Interviewer: What is the target, and where does the binder sit?

Designer: The target is a DUF3077 domain-containing protein from Pseudomonadaceae, possibly one domain of it. A 64-residue minibinder lays two helices and their connecting loop against a mostly helical site that mixes hydrophobic and polar side chains. All structures and binding effects here are computed predictions, not experimental measurements.

Interviewer: The target sequence is: MPSGTTDSVPQALAAFNGLFTVRTDVTSGQLHDEAQLRQNAAVGMLHALSSASDLNTLENHLLLDCIMALRLLCSDAAALYAAACERSKAENLLQP

The starting binder is: MSEEEKEEIKRILLELEMEILQEIIDNAAEGLADPDITPDFRKALEKTYAQATILLNKVKAKAN

The predicted pose of the binder on its target:
């Protein structure tokens, strides 16, 4: 590569089975914010679930659905962090 | 659900919370090990690392 261009190929997101790419105009800060949003949602939901006084009234399949949603949020967040890191390196190459 | 089952589910949820927080820390540490990221991104990762570490320690104290 190239001494100074960062927009040659859209970046794939690792966690989505090759279904999505990151647009070339998205910044590392935007990717980080999206990752952090998902991480905070997952941790917050887990904290709420672990603090619930009536957890035993929740049907098992709903609890399993919540756990799956948490795992998806975390997997998405991990992919977004990786993409943000790669984008940050590309952005850094553009600085004089 | 018995009191035994309720306590087991709470234990599993705490373990999952610790696993997720550890993953957040590991991801931040991986990025921090990269010398080529921008200073602004490094600062964001340092904040994430510190905040997740504090929360993980708090959750570990509850699990005892």

Each design alters the template, meaning the best binder so far, and swaps always name binder residues. Is Asp34Glu predicted to harm or help the complex?

Designer: Neither; it is roughly neutral, so the template stays. Both acids form a salt bridge from the binder's loop to target Lys89. The longer glutamate also reaches target Cys85, without evident benefit.

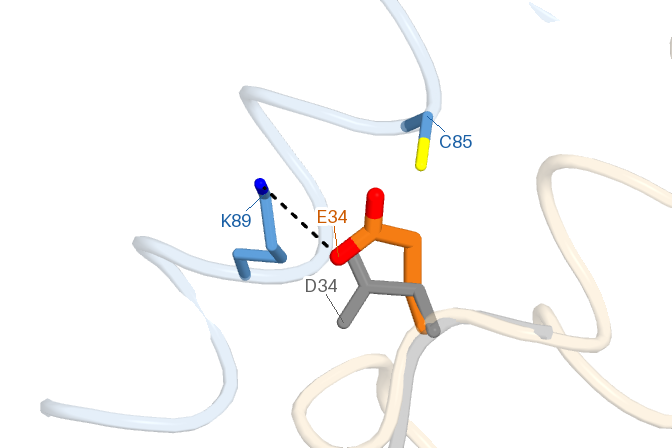
Asp34Glu beside target Cys85 and Lys89, with the old side chain gray, the new one orange and target residues blue. Here and below, any dashes link polar atoms that lie close in one sampled model; some don't hold up in repeat predictions, and the text doesn't count them.

Interviewer: Would Leu21His, Asn27Gly and Ile37Met together be a gain or a loss?

Designer: Neither one, as modelled, and none is kept. Binder His21 meets target Val43 as leucine does, and Gly27 gives up only a glancing contact. Binder Met37 trades target Ser88 and Asn92 for Cys85 and Lys89, so gains and losses may cancel.

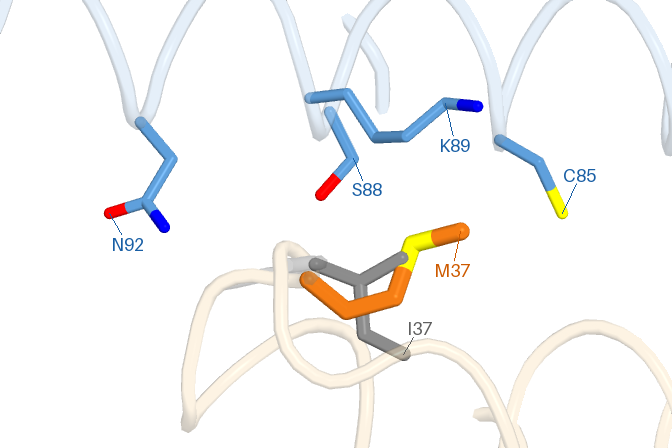
Ile37Met with target Cys85, Ser88, Lys89 and Asn92.

Interviewer: True or false: Ile24Lys changes binding very little.

Designer: False; predicted binding improves, and this becomes the template. Isoleucine, in the binder's first helix, rests against target Gln39. Lysine keeps that contact and adds hydrogen bonds to target Gln36 and Asn40. A long side chain with a donor tip probably suits this cluster of amides better than a purely hydrophobic one.

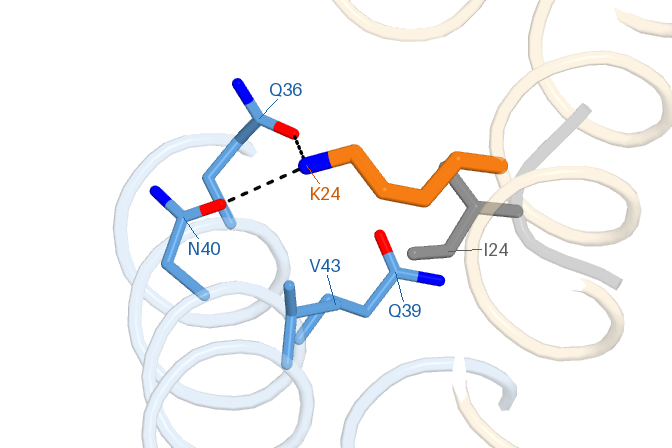
Ile24Lys with target Gln36, Gln39, Asn40 and Val43.

Interviewer: Judge the Met1Tyr design: does binding drop?

Designer: Yes, it is predicted to drop, so methionine stays. The binder's first residue leaves target Asn56 and hydrogen-bonds to target Asn60 instead. The new bond apparently does not make up for the move.

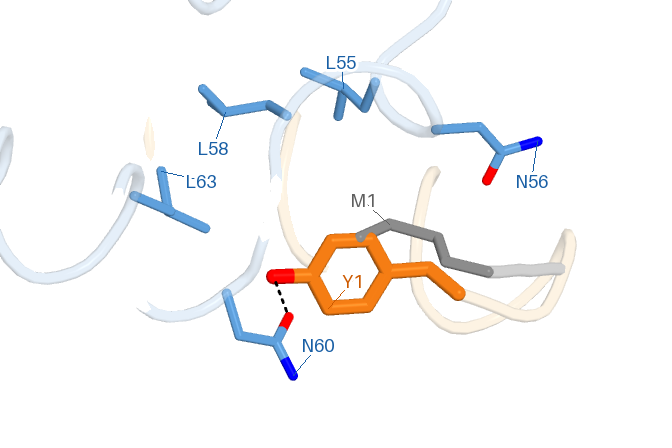
Met1Tyr with target Leu55, Asn56, Leu58, Asn60 and Leu63.

Interviewer: Is Glu17Met harmful or helpful?

Designer: Harmful in the prediction, and it is set aside. Both first-helix side chains lie against target Val43, Leu46 and His47, but binder Ile9 now loses target Leu63. A carboxylate may be a better neighbour for the histidine than methionine is.

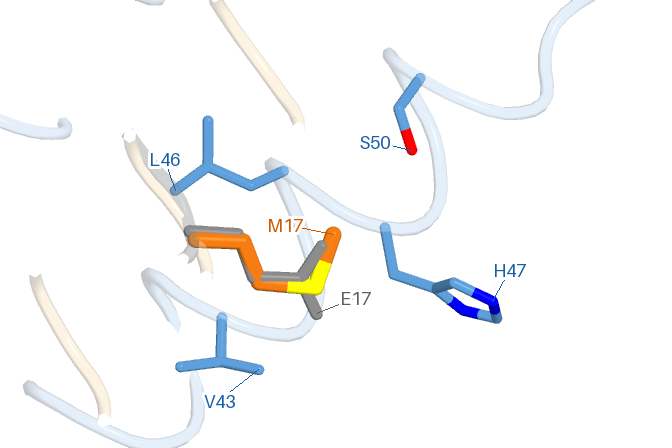
Glu17Met with target Val43, Leu46, His47 and Ser50.

Interviewer: Would combining Lys24Ile, Ile37Leu and Phe41Tyr be a gain or a loss?

Designer: A large predicted loss, so the template stands. The binder cannot be placed reliably, leaving no new contacts to read. Isoleucine cannot make lysine's hydrogen bonds, and tyrosine adds a hydroxyl where binder Phe41 nestles among target His32, Ala84, Cys85 and Ser88. Either could hurt, as could the loop swap beside target Ser88.

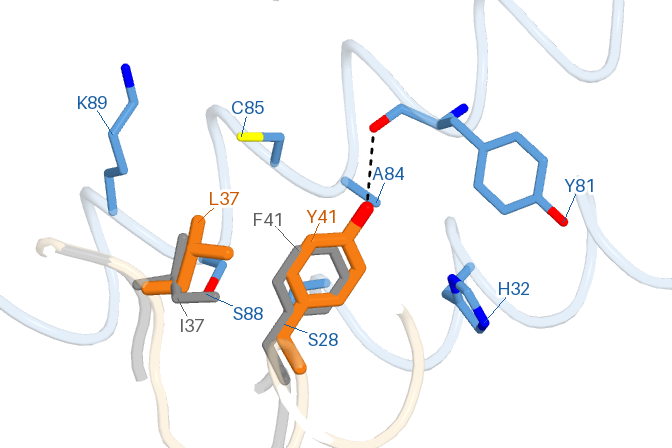
Phe41Tyr and Ile37Leu with target His32, Ala84, Cys85 and Ser88.

Interviewer: True or false: compared with the template, Lys10Arg makes little difference.

Designer: False; modelled binding improves, and arginine is carried forward. Lysine, on the first helix, touches target Ser50 and Leu55 and hydrogen-bonds to the backbone of target Ala52. Arginine bonds to the backbones of both Ser50 and Ala52, plausibly because its broad guanidinium group can serve two carbonyls where the target helix ends.

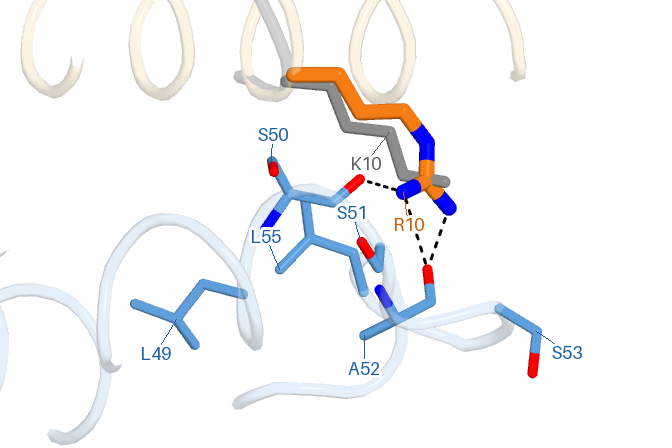
Lys10Arg with target Ser50, Ala52, Leu55 and their neighbours.

Interviewer: Judge Glu17Met on this new template: does binding drop?

Designer: Yes, computed binding drops again, and glutamate stays. Methionine still meets target Val43, Leu46 and His47, so the contacts alone do not explain the loss.

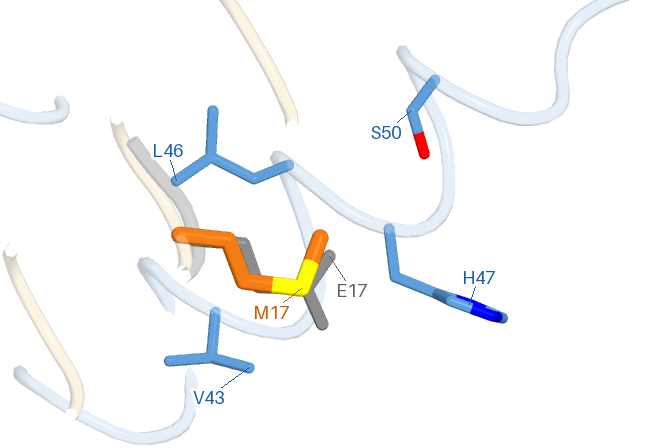
Glu17Met beside target Val43, Leu46, His47 and Ser50.

Interviewer: Does Leu13Asn harm or help the complex?

Designer: It is predicted to harm it badly, and is discarded. Leucine, midway along the first helix, covers target Leu46, Leu49 and Ser50, while asparagine keeps only Leu46. Binder Arg10 also loses its bonds to the target backbone, although binder Glu17 gains one to target His47. A small polar amide probably leaves this hydrophobic patch poorly filled.

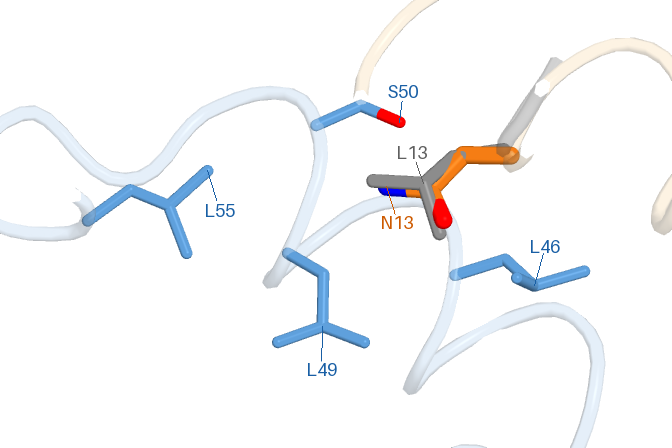
Leu13Asn with target Leu46, Leu49, Ser50 and Leu55.

Interviewer: Would Glu17Phe be a gain or a loss?

Designer: A large loss, by prediction, so the template is unchanged. Glutamate fits against target Val43, Leu46 and His47, but with phenylalanine no trustworthy arrangement emerges. The rigid ring may be too bulky or too nonpolar there.

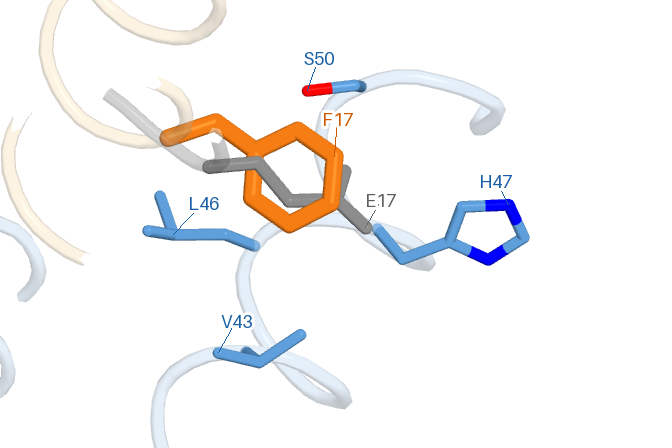
Glu17Phe with target Val43, Leu46, His47 and Ser50.

Interviewer: True or false: Leu16Gly, Leu45Phe and Lys62Glu together hardly change binding.

Designer: False; predicted binding deteriorates sharply, and none is kept. Binder Gly16 nearly lets go of target Leu46, and glycine tends to destabilize helices. On the second helix, Phe45 settles against target His32 and Tyr81, while Glu62 lacks lysine's hydrogen bond to target His47. The blame cannot be pinned on one swap.

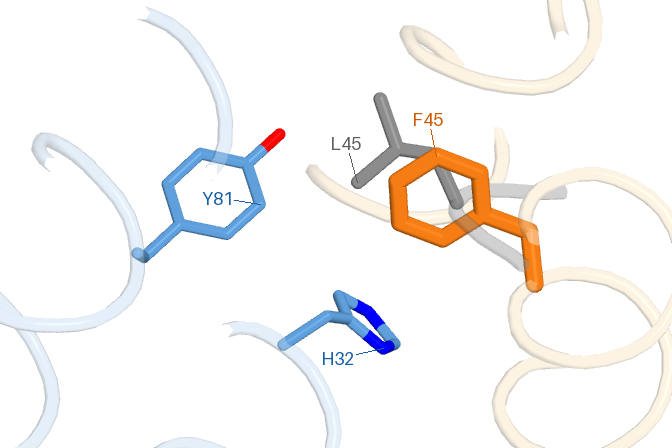
Leu45Phe with target His32 and Tyr81.

Interviewer: Judge the Lys6Glu design: does binding drop?

Designer: No, it climbs steeply in the model, and this becomes the template. Both residues touch target Asn56 from early in the first helix, so the local contact does not explain it. Elsewhere, binder Glu17 gains a hydrogen bond to target His47, binder Ile20 reaches target Ala42, and binder Arg10 replaces Ile9 against target Leu55. Perhaps glutamate steadies the helix by pairing with Arg10 one turn away.

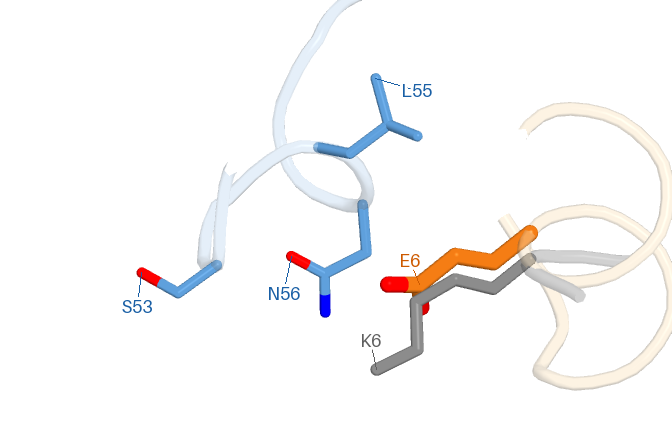
Lys6Glu with target Ser53, Leu55 and Asn56.

Interviewer: Are Glu6Thr, Ile9Leu and Glu23Gln together harmful or helpful?

Designer: Helpful, as predicted, and all three enter the template. Binder Thr6 keeps target Asn56, binder Leu9 keeps target Leu63, and both add target Leu55, as does binder Leu13. Binder Gln23 only grazes target Gln39. Backbone hydrogen bonds also appear from binder Met1 to target Asn56 and binder Ala28 to target Tyr81. Closer packing around Leu55 may explain the gain, but no swap is tested alone.

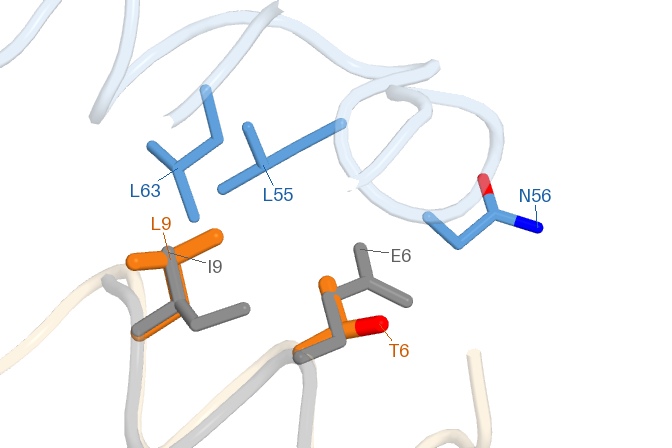
Glu6Thr and Ile9Leu with target Leu55, Asn56 and Leu63.

Interviewer: Would Tyr49Arg be a gain or a loss?

Designer: Neither one is expected, so tyrosine stays. Neither residue at this second-helix position holds a lasting contact with the target. Hydrogen bonds from binder Ala28 to target Tyr81 and binder Lys62 to target Ser51 disappear, seemingly at little cost.

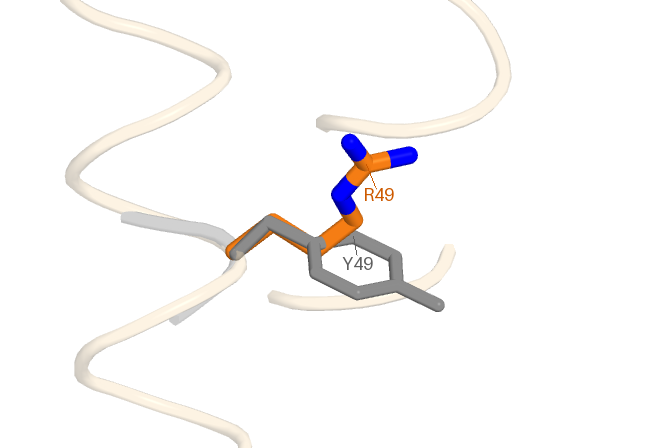
Tyr49Arg, with no target residue near enough to draw.

Interviewer: True or false: Ile37Asn changes binding very little.

Designer: True, in the prediction, and the template stands. Isoleucine in the loop leans on target Ser88, whereas asparagine hydrogen-bonds to it. Binder Thr38 loses a hydrogen bond to that same serine, among other lost contacts, so the exchange may simply break even.

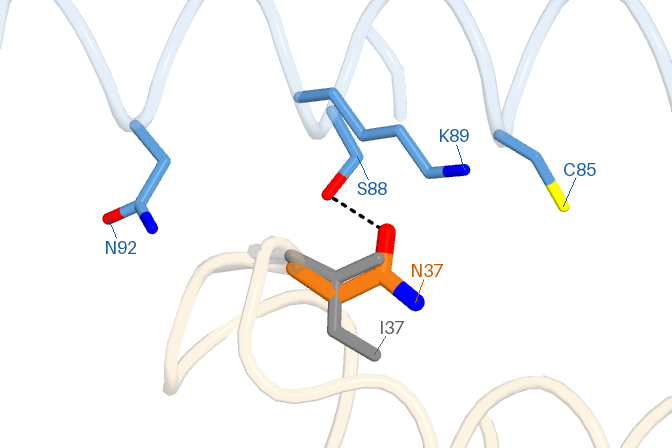
Ile37Asn with target Cys85, Ser88, Lys89 and Asn92.

Interviewer: Judge Gly31Phe: does binding drop?

Designer: Yes, modelled binding drops, so glycine stays. Near the end of the first helix, glycine just brushes target Tyr81, while phenylalanine presses against it and target Cys85. However, binder Leu13, Ile20 and Ala28 lose their respective contacts with target Leu55, Ala42 and Tyr81. The ring may wedge the helix out of position.

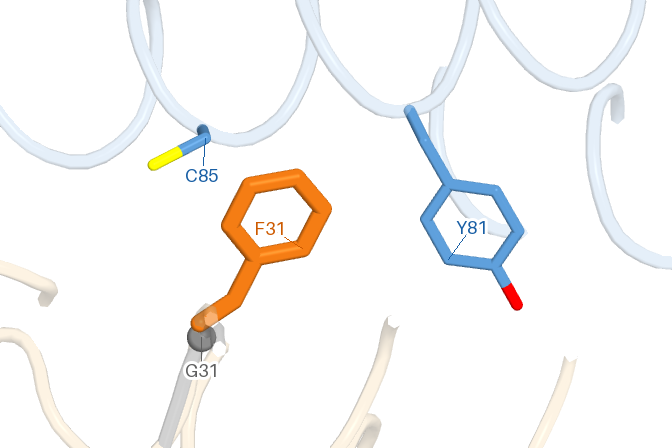
Gly31Phe with target Tyr81 and Cys85.

Interviewer: Is the combination of Leu13Phe, Glu17Thr and Thr38Asn harmful or helpful?

Designer: Harmful, as computed, and it is not kept. Binder Phe13 extends to target Leu63, and loop Asn38 adds a hydrogen bond to target Glu91. But the short binder Thr17 loses target His47 and scarcely reaches Val43 and Leu46. That loss may outweigh the additions, though the swaps cannot be separated.

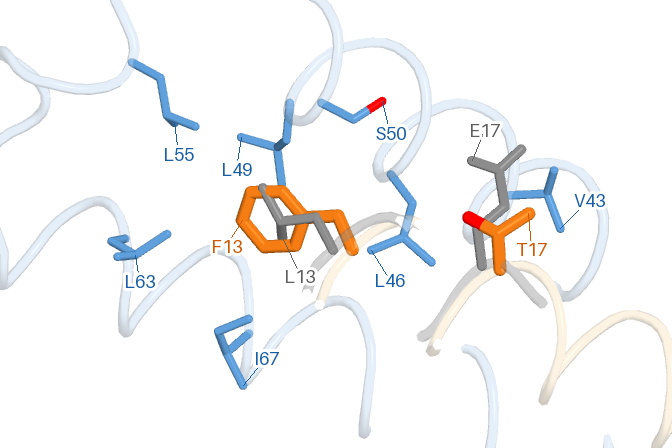
Leu13Phe and Glu17Thr with target Val43, Leu46, Leu49, Leu55 and Leu63.

Interviewer: Which design is best overall?

Designer: The one carrying Lys6Thr, Ile9Leu, Lys10Arg, Glu23Gln and Ile24Lys relative to the start. It is predicted to bind far better than the starting binder, with a confidently modelled interface.

Its sequence is: MSEEETEELRRILLELEMEILQQKIDNAAEGLADPDITPDFRKALEKTYAQATILLNKVKAKAN

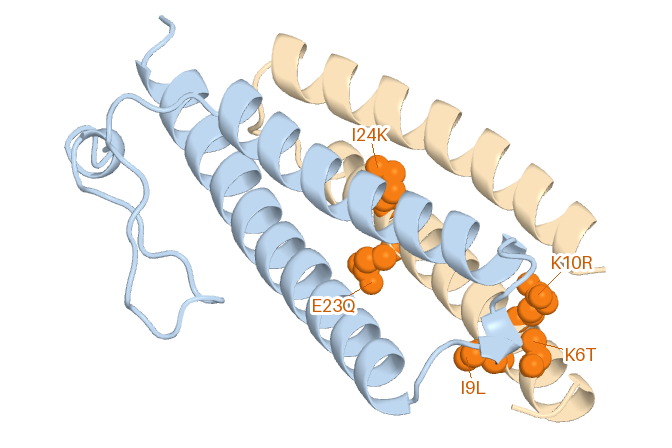
The final complex, with the target pale blue, the binder pale orange and side chains that differ from the start as orange spheres.

Interviewer: What does this target want from a binder?

Designer: The predictions favor a hydrophobic face on the first helix, with binder Leu9, Leu13, Leu16, Ile20 and Leu21 covering the strip around target Val43, Leu46, Leu49, Leu55 and Leu63. Along it they favor long polar side chains: binder Arg10 for the target backbone at Ser50 and Ala52, binder Glu17 for target His47, and binder Lys24 for target Gln36 and Asn40. At binder position 6, glutamate fares much better than lysine, while threonine is supported only in combination.

At the other end, binder Thr38 and Phe41 sit around target Ser88, though neither is tested alone. Binder position 34 accepts either acid beside target Lys89, and positions 37 and 49 tolerate the single swaps tried.

The predictions argue against asparagine at binder position 13, hydrophobic replacements at 17, and aromatic rings at 1 or 31. They also suggest weighing any new contact against what the rest of the interface gives up for it.